Interviewer: The target is a CUB domain of human cubilin: CGGTLYGDRGSFTSPGYPGTYPNNTYCEWVLVAPAGRLVTINFYFISIDDPGDCVQNYLTLYDGPNASSPSSGPYCGGDTSIAPFVASSNQVFIKFHADYARRPSAFRLTWDS

The starting antibody Fv, with heavy (HC) and light (LC) chains each numbered sequentially, is: VH: QVQLQESGPGLVKPSETLSLTCTVSGFSHSSYSDHWVRQAPGKGLEWLGVIYYNGTTYYNTPFTSRLTISVDTSKNQFSLKLSSVTAADTAVYYCARISRRNRQHWGQGTLVTVSS VL: EIVLTQSPDFQSVTPKEKVTITCRASQSVLFLLHWYQQKPDQSPKLLIKHAEDLESGIPSRFSGSGSGTDFTLTINSLEAEDAATYYCQQSLILPLTFGQGTKLEIK

Predicted complex (target, then binder):
């Protein structure tokens, strides 16, 4: 799982989609839109089962190409309070960390520029 | 303690615009979504739409041409405008704020009647 | 759009009985199904979030279960104050949708 995703728009999902992601899943993506464009990430849905404060299972977005960039998150549960993420550049780094899921869990994000 | 209060006219004439404001107090989180839900007399709950703290909106399909939801973060308020109303728009209108982990705060509701 | 269908629409119940209300989704909502109680002239009150998580301040006689498309709200020993209309609601995808409601009345 993970890798670099190129394009002016697209989508990506949790591993095992539409099923639940495997235990001990750790994925990293870099979205790269055309130069001069700004990436917007939409949460088509997010349903990440976590027993605590998004410590064991979570998704984090970064406004830039790596984890040193300003972060948004962590996100878990099925949080309807999450606005579309609007990046300041053409690159977004995305980190998914999942130790285990007790209940059926998945996510799907879309992006455009 | 978080409180939400709907305000606006309780009577609106057909073809006019229904306008409501929800005032939020005691809320301290930076990530939230603001929702409008209505309930016609004797009927179930109907979700109208959402506005996020960043101004992004989504409206339920039947309302996309008539509904505007807006936010005034400096006043901690969000508003609903529904244009071209008919008797079918008579309902109790609720505002709600939802924050991380589905924490919810609802207003008490306000009845809006559409009548000549 | 995800349609939620509750059963039954109405139930007349006796205090101390166990009451079960079901909610079926037209497609999987994973665990993102919530239950509300609404008494006359009041706003909806969240009882259960995320299928089974009891909201703070809600009596332990309420419980929720299920995932995917089939969910259940249970009241293990009905109290007179539990007479109300109950709604399920999904938050997986927009538009958010509610079930049609289940009205419980006391015999």
């Amino acid at each position: 799982c993970g890798g670099t995703l190129y394009g002016d728009r697209g989508s990506f999902t949790s591993p095992g989609y539409p099923g639940t992601y495997p235990n001990n899943t750790y994925c990293e993506w870099v979205l790269v839109a055309p130069a001069g464009r700004l990436v917007t990430i939409n949460f088509y849905f997010i349903s990440i089962d976590d027993p605590g404060d998004c410590v064991q299972n979570y998704l984090t977005l970064y406004d830039g190409p790596n984890a040193s960039s300003p972060s948004s998150g962590p996100y878990c549960g099925g949080d309807t309070s999450i606005a579309p993420f609007v990046a300041s550049s053409n690159q977004v780094f995305i980190k998914f960390h999942a130790d285990y899921a007790r209940r059926p869990s998945a996510f799907r994000l879309t992006w455009d520029s | 303690q978080v409180q939400l209060q709907e305000s606006g006219p309780g009577l609106v004439k057909p073809s006019e615009t229904l306008s409501l404001t929800c005032t939020v107090s005691g809320f301290s989180h930076s990530s939230y979504s603001d929702h409008w839900v209505r309930q016609a007399p004797g009927k179930g709950l109907e979700w109208l739409g959402v506005i996020y703290y960043n101004g992004t909106t989504y409206y339920n399909t039947p309302f996309t041409s008539r509904l505007t939801i807006s936010v005034d973060t400096s006043k901690n308020q969000f508003s609903l405008k529904l244009s071209s109303v008919t008797a079918a728009d008579t309902a109790v209108y609720y505002c709600a704020r939802i924050s991380r982990r589905n924490r919810q705060h609802w207003g008490q509701g306000t009845l809006v009647t559409v009548s000549s | 759009e995800i349609v939620l269908t509750q059963s039954p629409d109405f139930q007349s119940v006796t205090p101390k009985e166990k009451v079960t209300i079901t909610c079926r989704a037209s497609q999987s909502v994973l665990f993102l199904l919530h239950w509300y109680q609404q008494k006359p002239d009041q706003s909806p009150k969240l009882l259960i979030k995320h299928a089974e998580d009891l909201e703070s301040g809600i009596p332990s006689r309420f419980s929720g279960s299920g995932s995917g498309t089939d969910f259940t709200l249970t009241i293990n020993s009905l109290e007179a104050e539990d007479a109300a209309t109950y709604y399920c609601q999904q938050s997986l995808i927009l538009p958010l949708t509610f079930g049609q409601g289940t009205k419980l009345e006391i015999k």

Designer: All structures and binding outcomes here are computational estimates, not measurements.

Interviewer: LC Leu30 rests against target Ser47, Pro104 and Ser105. True or false: changing leucine 30 to phenylalanine weakens predicted binding.

Designer: False; it is predicted to bind better, and becomes the parent. The ring keeps those contacts and adds target Phe45 and Ala106, probably covering this partly hydrophobic patch more fully.

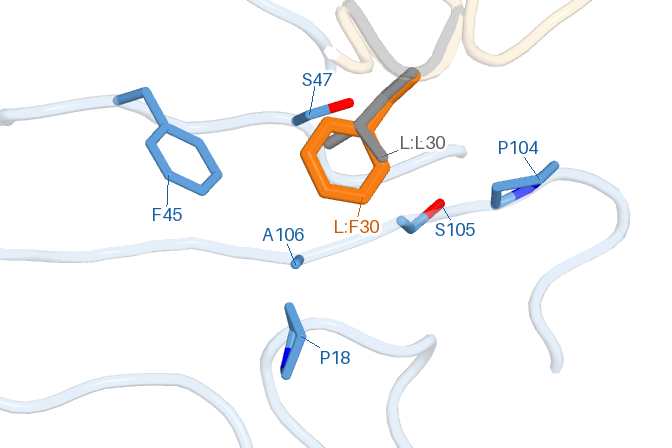
LC leucine 30 to phenylalanine, old side chain gray and new orange, with target residues including Phe45 and Pro104 in blue. Dashes in these pictures mark polar contacts in a single prediction; a bond that most other predictions lack is treated as absent in the text.

Interviewer: HC Arg101 hydrogen-bonds to target Gly52's backbone. Which way does HC arginine 101 to glycine, with LC phenylalanine 30 to leucine on that patch, push binding?

Designer: Downward, in the prediction. The glycine only grazes target Asp79, and the leucine misses target Ser105. Losing the ring probably hurts; the arginine's share is unclear.

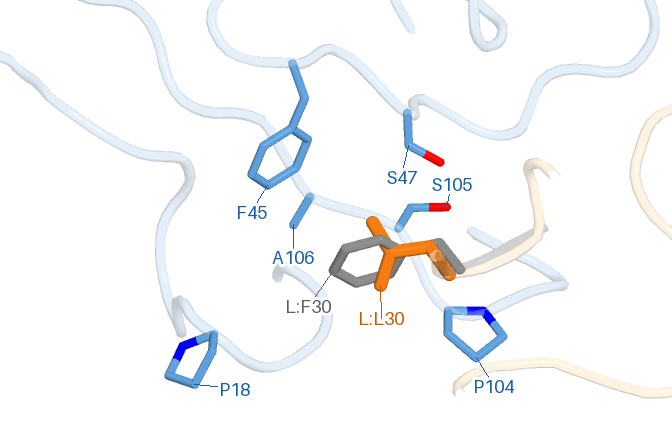
LC phenylalanine 30 to leucine, beside target Phe45, Pro104 and Ser105.

Interviewer: At those same contacts, do HC arginine 101 to threonine and LC phenylalanine 30 to glutamate make a better binder?

Designer: No, predicted worse. The threonine loses the backbone bond, and the glutamate retains only target Phe45. A charged group likely suits this patch poorly.

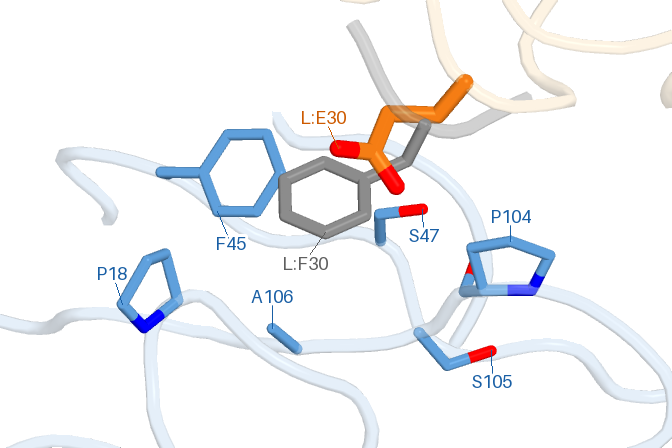
LC phenylalanine 30 to glutamate, beside target Phe45, Ser47 and Pro104.

Interviewer: HC Ser99 brushes target Asp79 and Ser81; LC Leu32 lies against target Ser47 and Gly78. Rank HC serine 99 to leucine plus LC leucine 32 to histidine against the parent.

Designer: They are predicted equivalent, so the parent stays. The histidine hydrogen-bonds to target Ser47, Gly77 and Asp79, and the new leucine's backbone to target Ser81. These bonds may only repay the cost of displacing water.

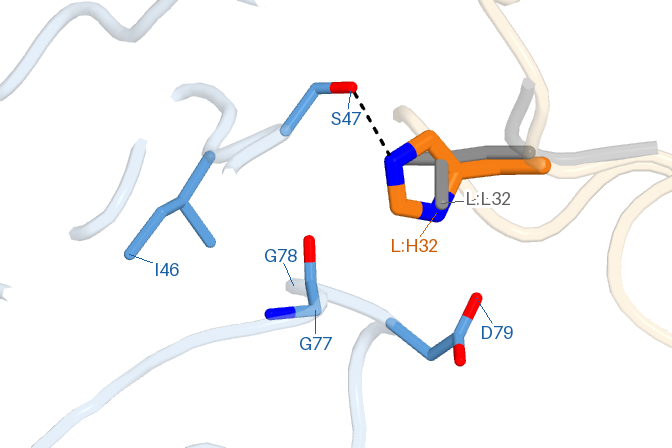
LC leucine 32 to histidine, near target Ser47, Gly77 and Asp79.

Interviewer: HC Tyr32 skims target Ser81, HC Tyr53 meets target Ala83, and HC Arg101 holds target Gly52. Are tyrosine 32 to serine, tyrosine 53 to tryptophan and arginine 101 to serine together favourable or unfavourable?

Designer: Unfavourable, as modelled. The first two keep similar contacts, while HC Ser101 loses the backbone bond. That suggests the arginine matters, without isolating it.

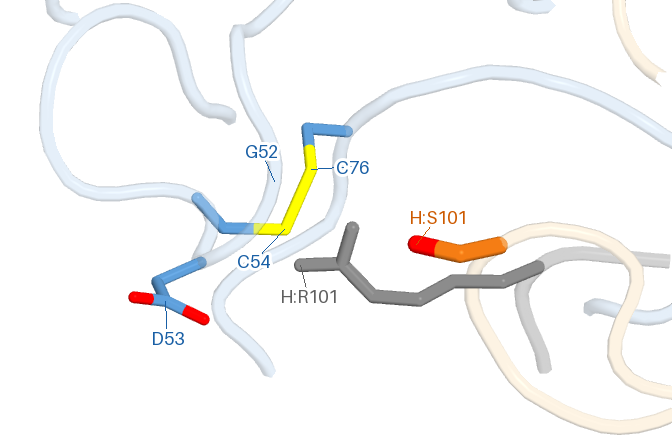
HC arginine 101 to serine, near target Gly52 and Asp53.

Interviewer: HC Tyr52 lies along target Ser81 through Pro84. Label HC tyrosine 52 to methionine, plus the peripheral HC tyrosine 32 to histidine: gain, loss or neutral?

Designer: Neutral, by prediction. The methionine keeps only target Ser81, and the histidine has no stable contact. A new salt bridge between LC Asp53 and target Arg103 may compensate.

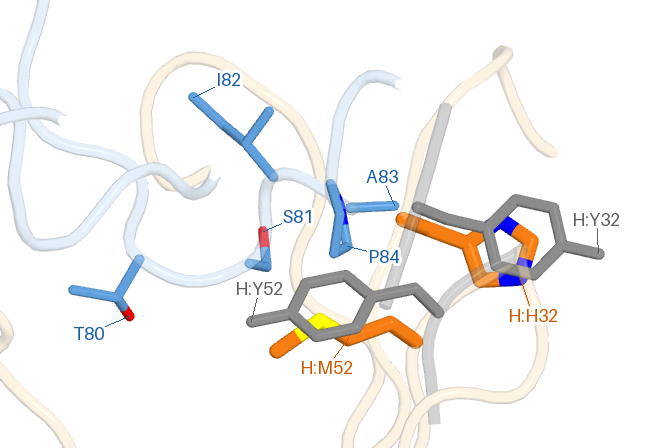
HC tyrosine 52 to methionine and tyrosine 32 to histidine, along target Thr80 through Pro84.

Interviewer: HC Thr56 touches target Pro84, and HC Arg101 still holds target Gly52. True or false: threonine 56 to isoleucine with arginine 101 to glycine weakens binding.

Designer: True, predicted binding falls. The isoleucine keeps its neighbour, while the glycine's backbone bonds to target Asp79 instead. Losing the arginine's reach and charge near an acidic loop is the likelier cause.

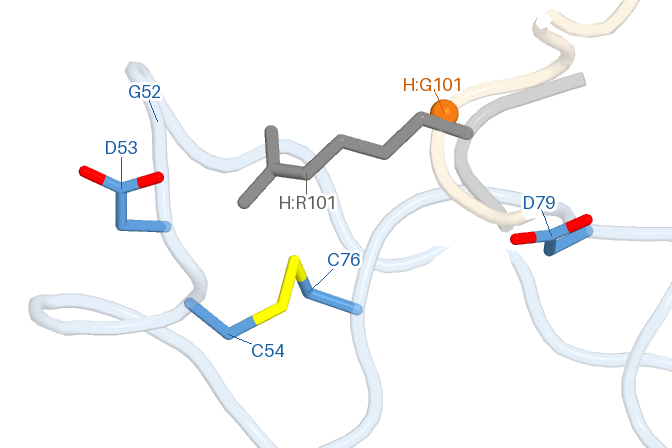
HC arginine 101 to glycine, near target Gly52, Asp53 and Asp79.

Interviewer: HC Ser31 hydrogen-bonds to target Ser81's backbone. Where does serine 31 to lysine push binding?

Designer: Nowhere; the prediction stays put. The lysine just brushes target Ser72 and Tyr75. The lost bond seems dispensable, perhaps because HC Tyr52 and Tyr53 gain bonds to the target backbone.

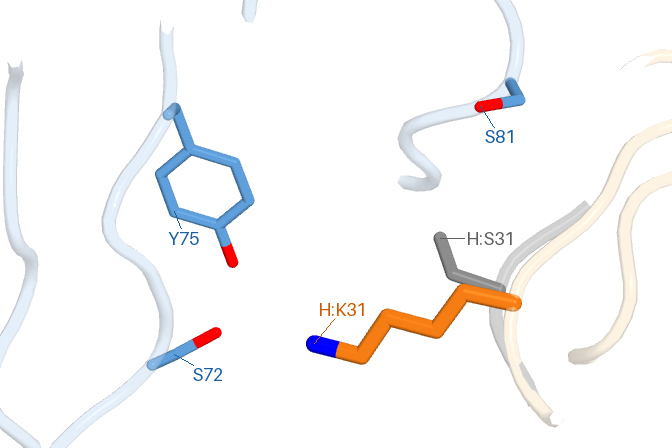
HC serine 31 to lysine, with target Ser72, Tyr75 and Ser81.

Interviewer: LC Leu32 contacts target Ser47 and Gly78, LC Glu52 pairs with target Arg103, and LC Leu96 meets target Thr80. Do leucine 32 to valine, glutamate 52 to aspartate and leucine 96 to proline make a better binder?

Designer: Yes, predicted better, and all three carry forward. The valine keeps both contacts, the proline has no steady one, and the aspartate bridges target Arg102 and Arg103. That extra charge pairing may help, though the replacements cannot be separated.

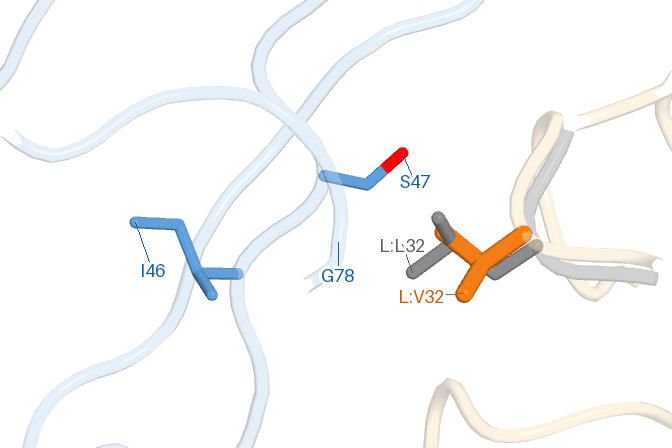
LC leucine 32 to valine, beside target Ser47 and Gly78.

Interviewer: HC Asn102 grazes target Asp79, and LC Ser91 skims target Gly78 and Thr80. Rank HC asparagine 102 to arginine plus LC serine 91 to alanine against the parent.

Designer: This design is predicted slightly stronger and becomes the parent. The arginine hydrogen-bonds to target Cys76's backbone, and the alanine pairs backbone to backbone with target Thr80, which LC Leu94 now contacts. Together they may anchor this loop better.

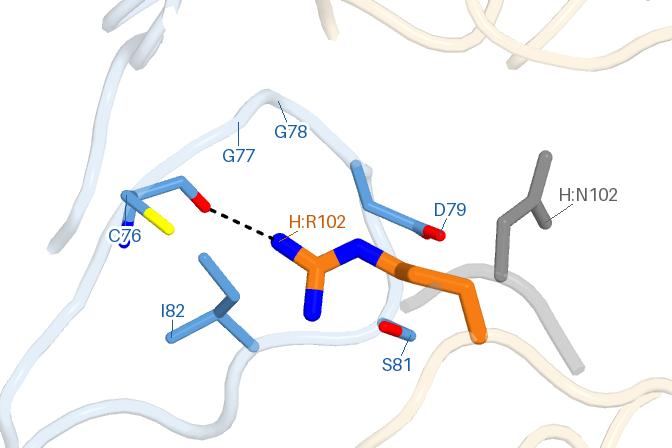
HC asparagine 102 to arginine, near target Cys76 through Asp79.

Interviewer: Take HC arginine 102 to asparagine, LC phenylalanine 30 to leucine and LC aspartate 52 to glutamate, which face target Cys76, the Phe45 patch and the arginine pair respectively. Favourable or unfavourable?

Designer: Unfavourable, as computed. The asparagine bonds to target Asp79 and the glutamate keeps both bridges, but the leucine loses target Phe45, Ser105 and Ala106. The missing ring again seems a likely contributor.

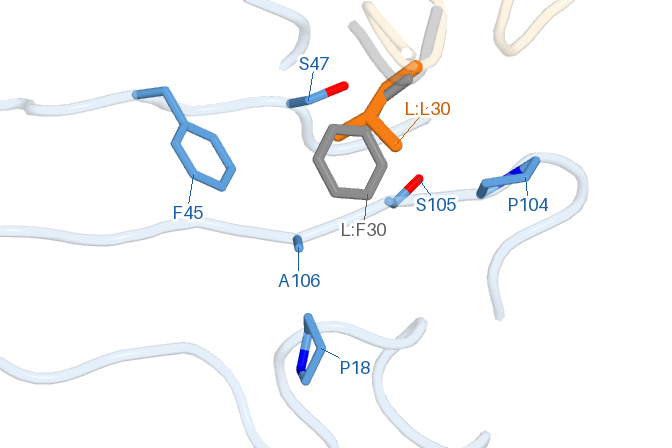
LC phenylalanine 30 to leucine, beside target Phe45, Ser105 and Ala106.

Interviewer: LC Leu92 sits against target Phe45, and LC Leu94 against target Thr80. Is leucine 92 to valine with leucine 94 to proline a gain, loss or neutral?

Designer: A large predicted loss. The valine still meets target Phe45, but the proline leaves target Thr80 and scarcely reaches Tyr44. Proline may distort the binder's loop; the contacts alone don't explain so large a drop.

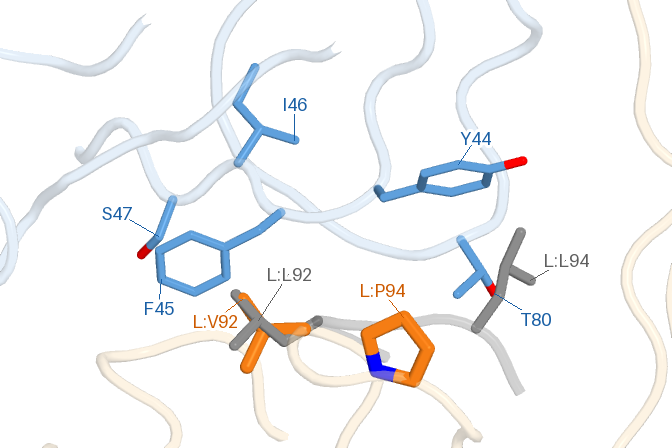
LC leucine 92 to valine and leucine 94 to proline, near target Tyr44, Phe45 and Thr80.

Interviewer: HC Asn54 hydrogen-bonds to target Pro84's backbone. True or false: asparagine 54 to tyrosine weakens binding.

Designer: True, it is expected to bind less well. The tyrosine keeps that bond and reaches target Ala83, but HC Tyr53 and Thr56 lose their packing, suggesting crowding. LC Asp52 also loses its bridge to target Arg102.

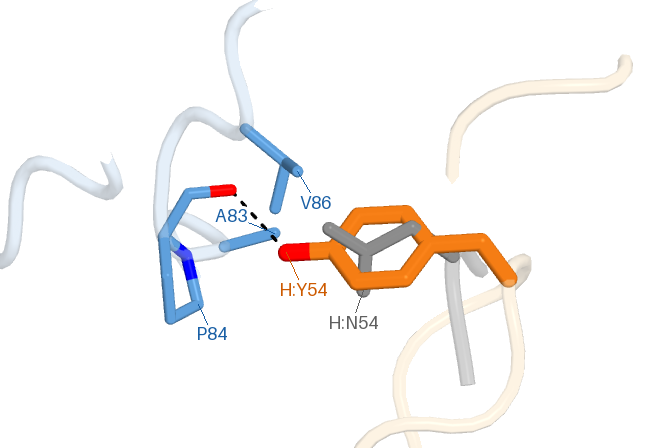
HC asparagine 54 to tyrosine, beside target Ala83, Pro84 and Val86.

Interviewer: LC Pro96 lies at the edge of target Thr80. Which way does proline 96 to threonine move binding?

Designer: Neither way, in the prediction, so proline stays. The threonine makes no lasting contact, suggesting neither side chain contributes much directly.

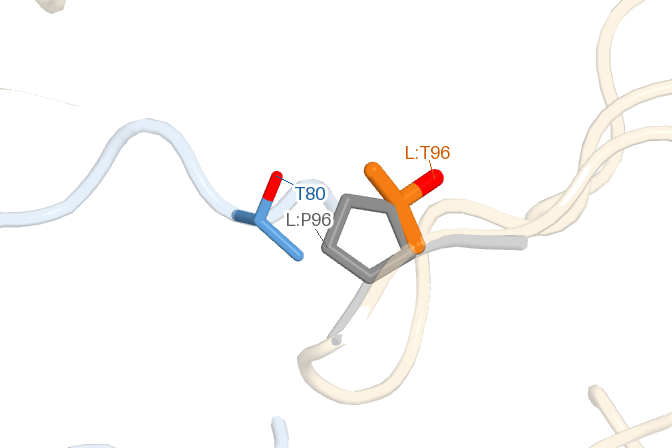
LC proline 96 to threonine, near target Thr80.

Interviewer: Consider HC serine 28 to threonine, glycine 55 to arginine and threonine 56 to isoleucine, with LC aspartate 53 to glutamate. Only HC Thr56 has a steady contact, with target Pro84. Is this a better binder?

Designer: Yes, predicted better, and all four are kept. The isoleucine retains that contact, while HC Thr28 and Arg55 have none. LC Glu53 bridges to target Arg103, and LC His34 gains a hydrogen bond to target Asp79. Glutamate's longer reach plausibly helps, but no replacement is isolated.

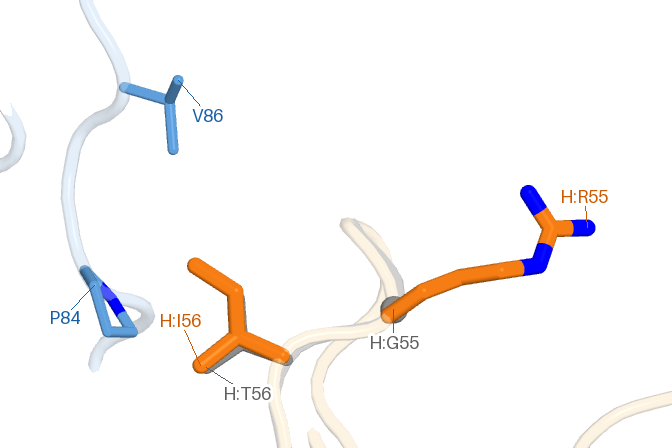
HC threonine 56 to isoleucine and glycine 55 to arginine, with target Pro84 and Val86.

Interviewer: Which design is best overall?

Designer: That one, predicted to bind far better than the start, with a confidently modelled interface: VH: QVQLQESGPGLVKPSETLSLTCTVSGFTHSSYSDHWVRQAPGKGLEWLGVIYYNRITYYNTPFTSRLTISVDTSKNQFSLKLSSVTAADTAVYYCARISRRRRQHWGQGTLVTVSS VL: EIVLTQSPDFQSVTPKEKVTITCRASQSVFFVLHWYQQKPDQSPKLLIKHADELESGIPSRFSGSGSGTDFTLTINSLEAEDAATYYCQQALILPPTFGQGTKLEIK

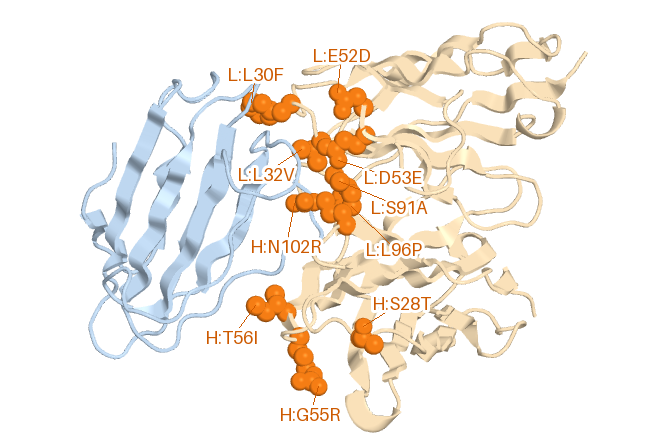
The final complex, target pale blue and binder pale orange, with side chains that differ from the start as orange spheres.

Interviewer: What does this target want from a binder?

Designer: The predictions favour an aromatic ring at LC 30 against target Phe45 and Pro104, the one improvement shown alone. Around it, LC Phe31, Val32, Leu92 and Ile93 supply hydrophobic packing, while acidic side chains at LC 52 and 53 complement target Arg102 and Arg103.

Along target Cys76 through Pro84, the favoured design takes hydrogen bonds from HC Tyr52, Asn54 and Arg102 and LC His34, His50 and Ala91, with packing from HC Ile56 and LC Leu94. Extra hydrogen bonds alone do not guarantee a predicted gain.

The predictions discourage leucine or glutamate at LC 30, bulky tyrosine at HC 54, and especially LC Val92 combined with Pro94. They also favour keeping HC Arg101: every design replacing it fares worse, although always alongside other replacements.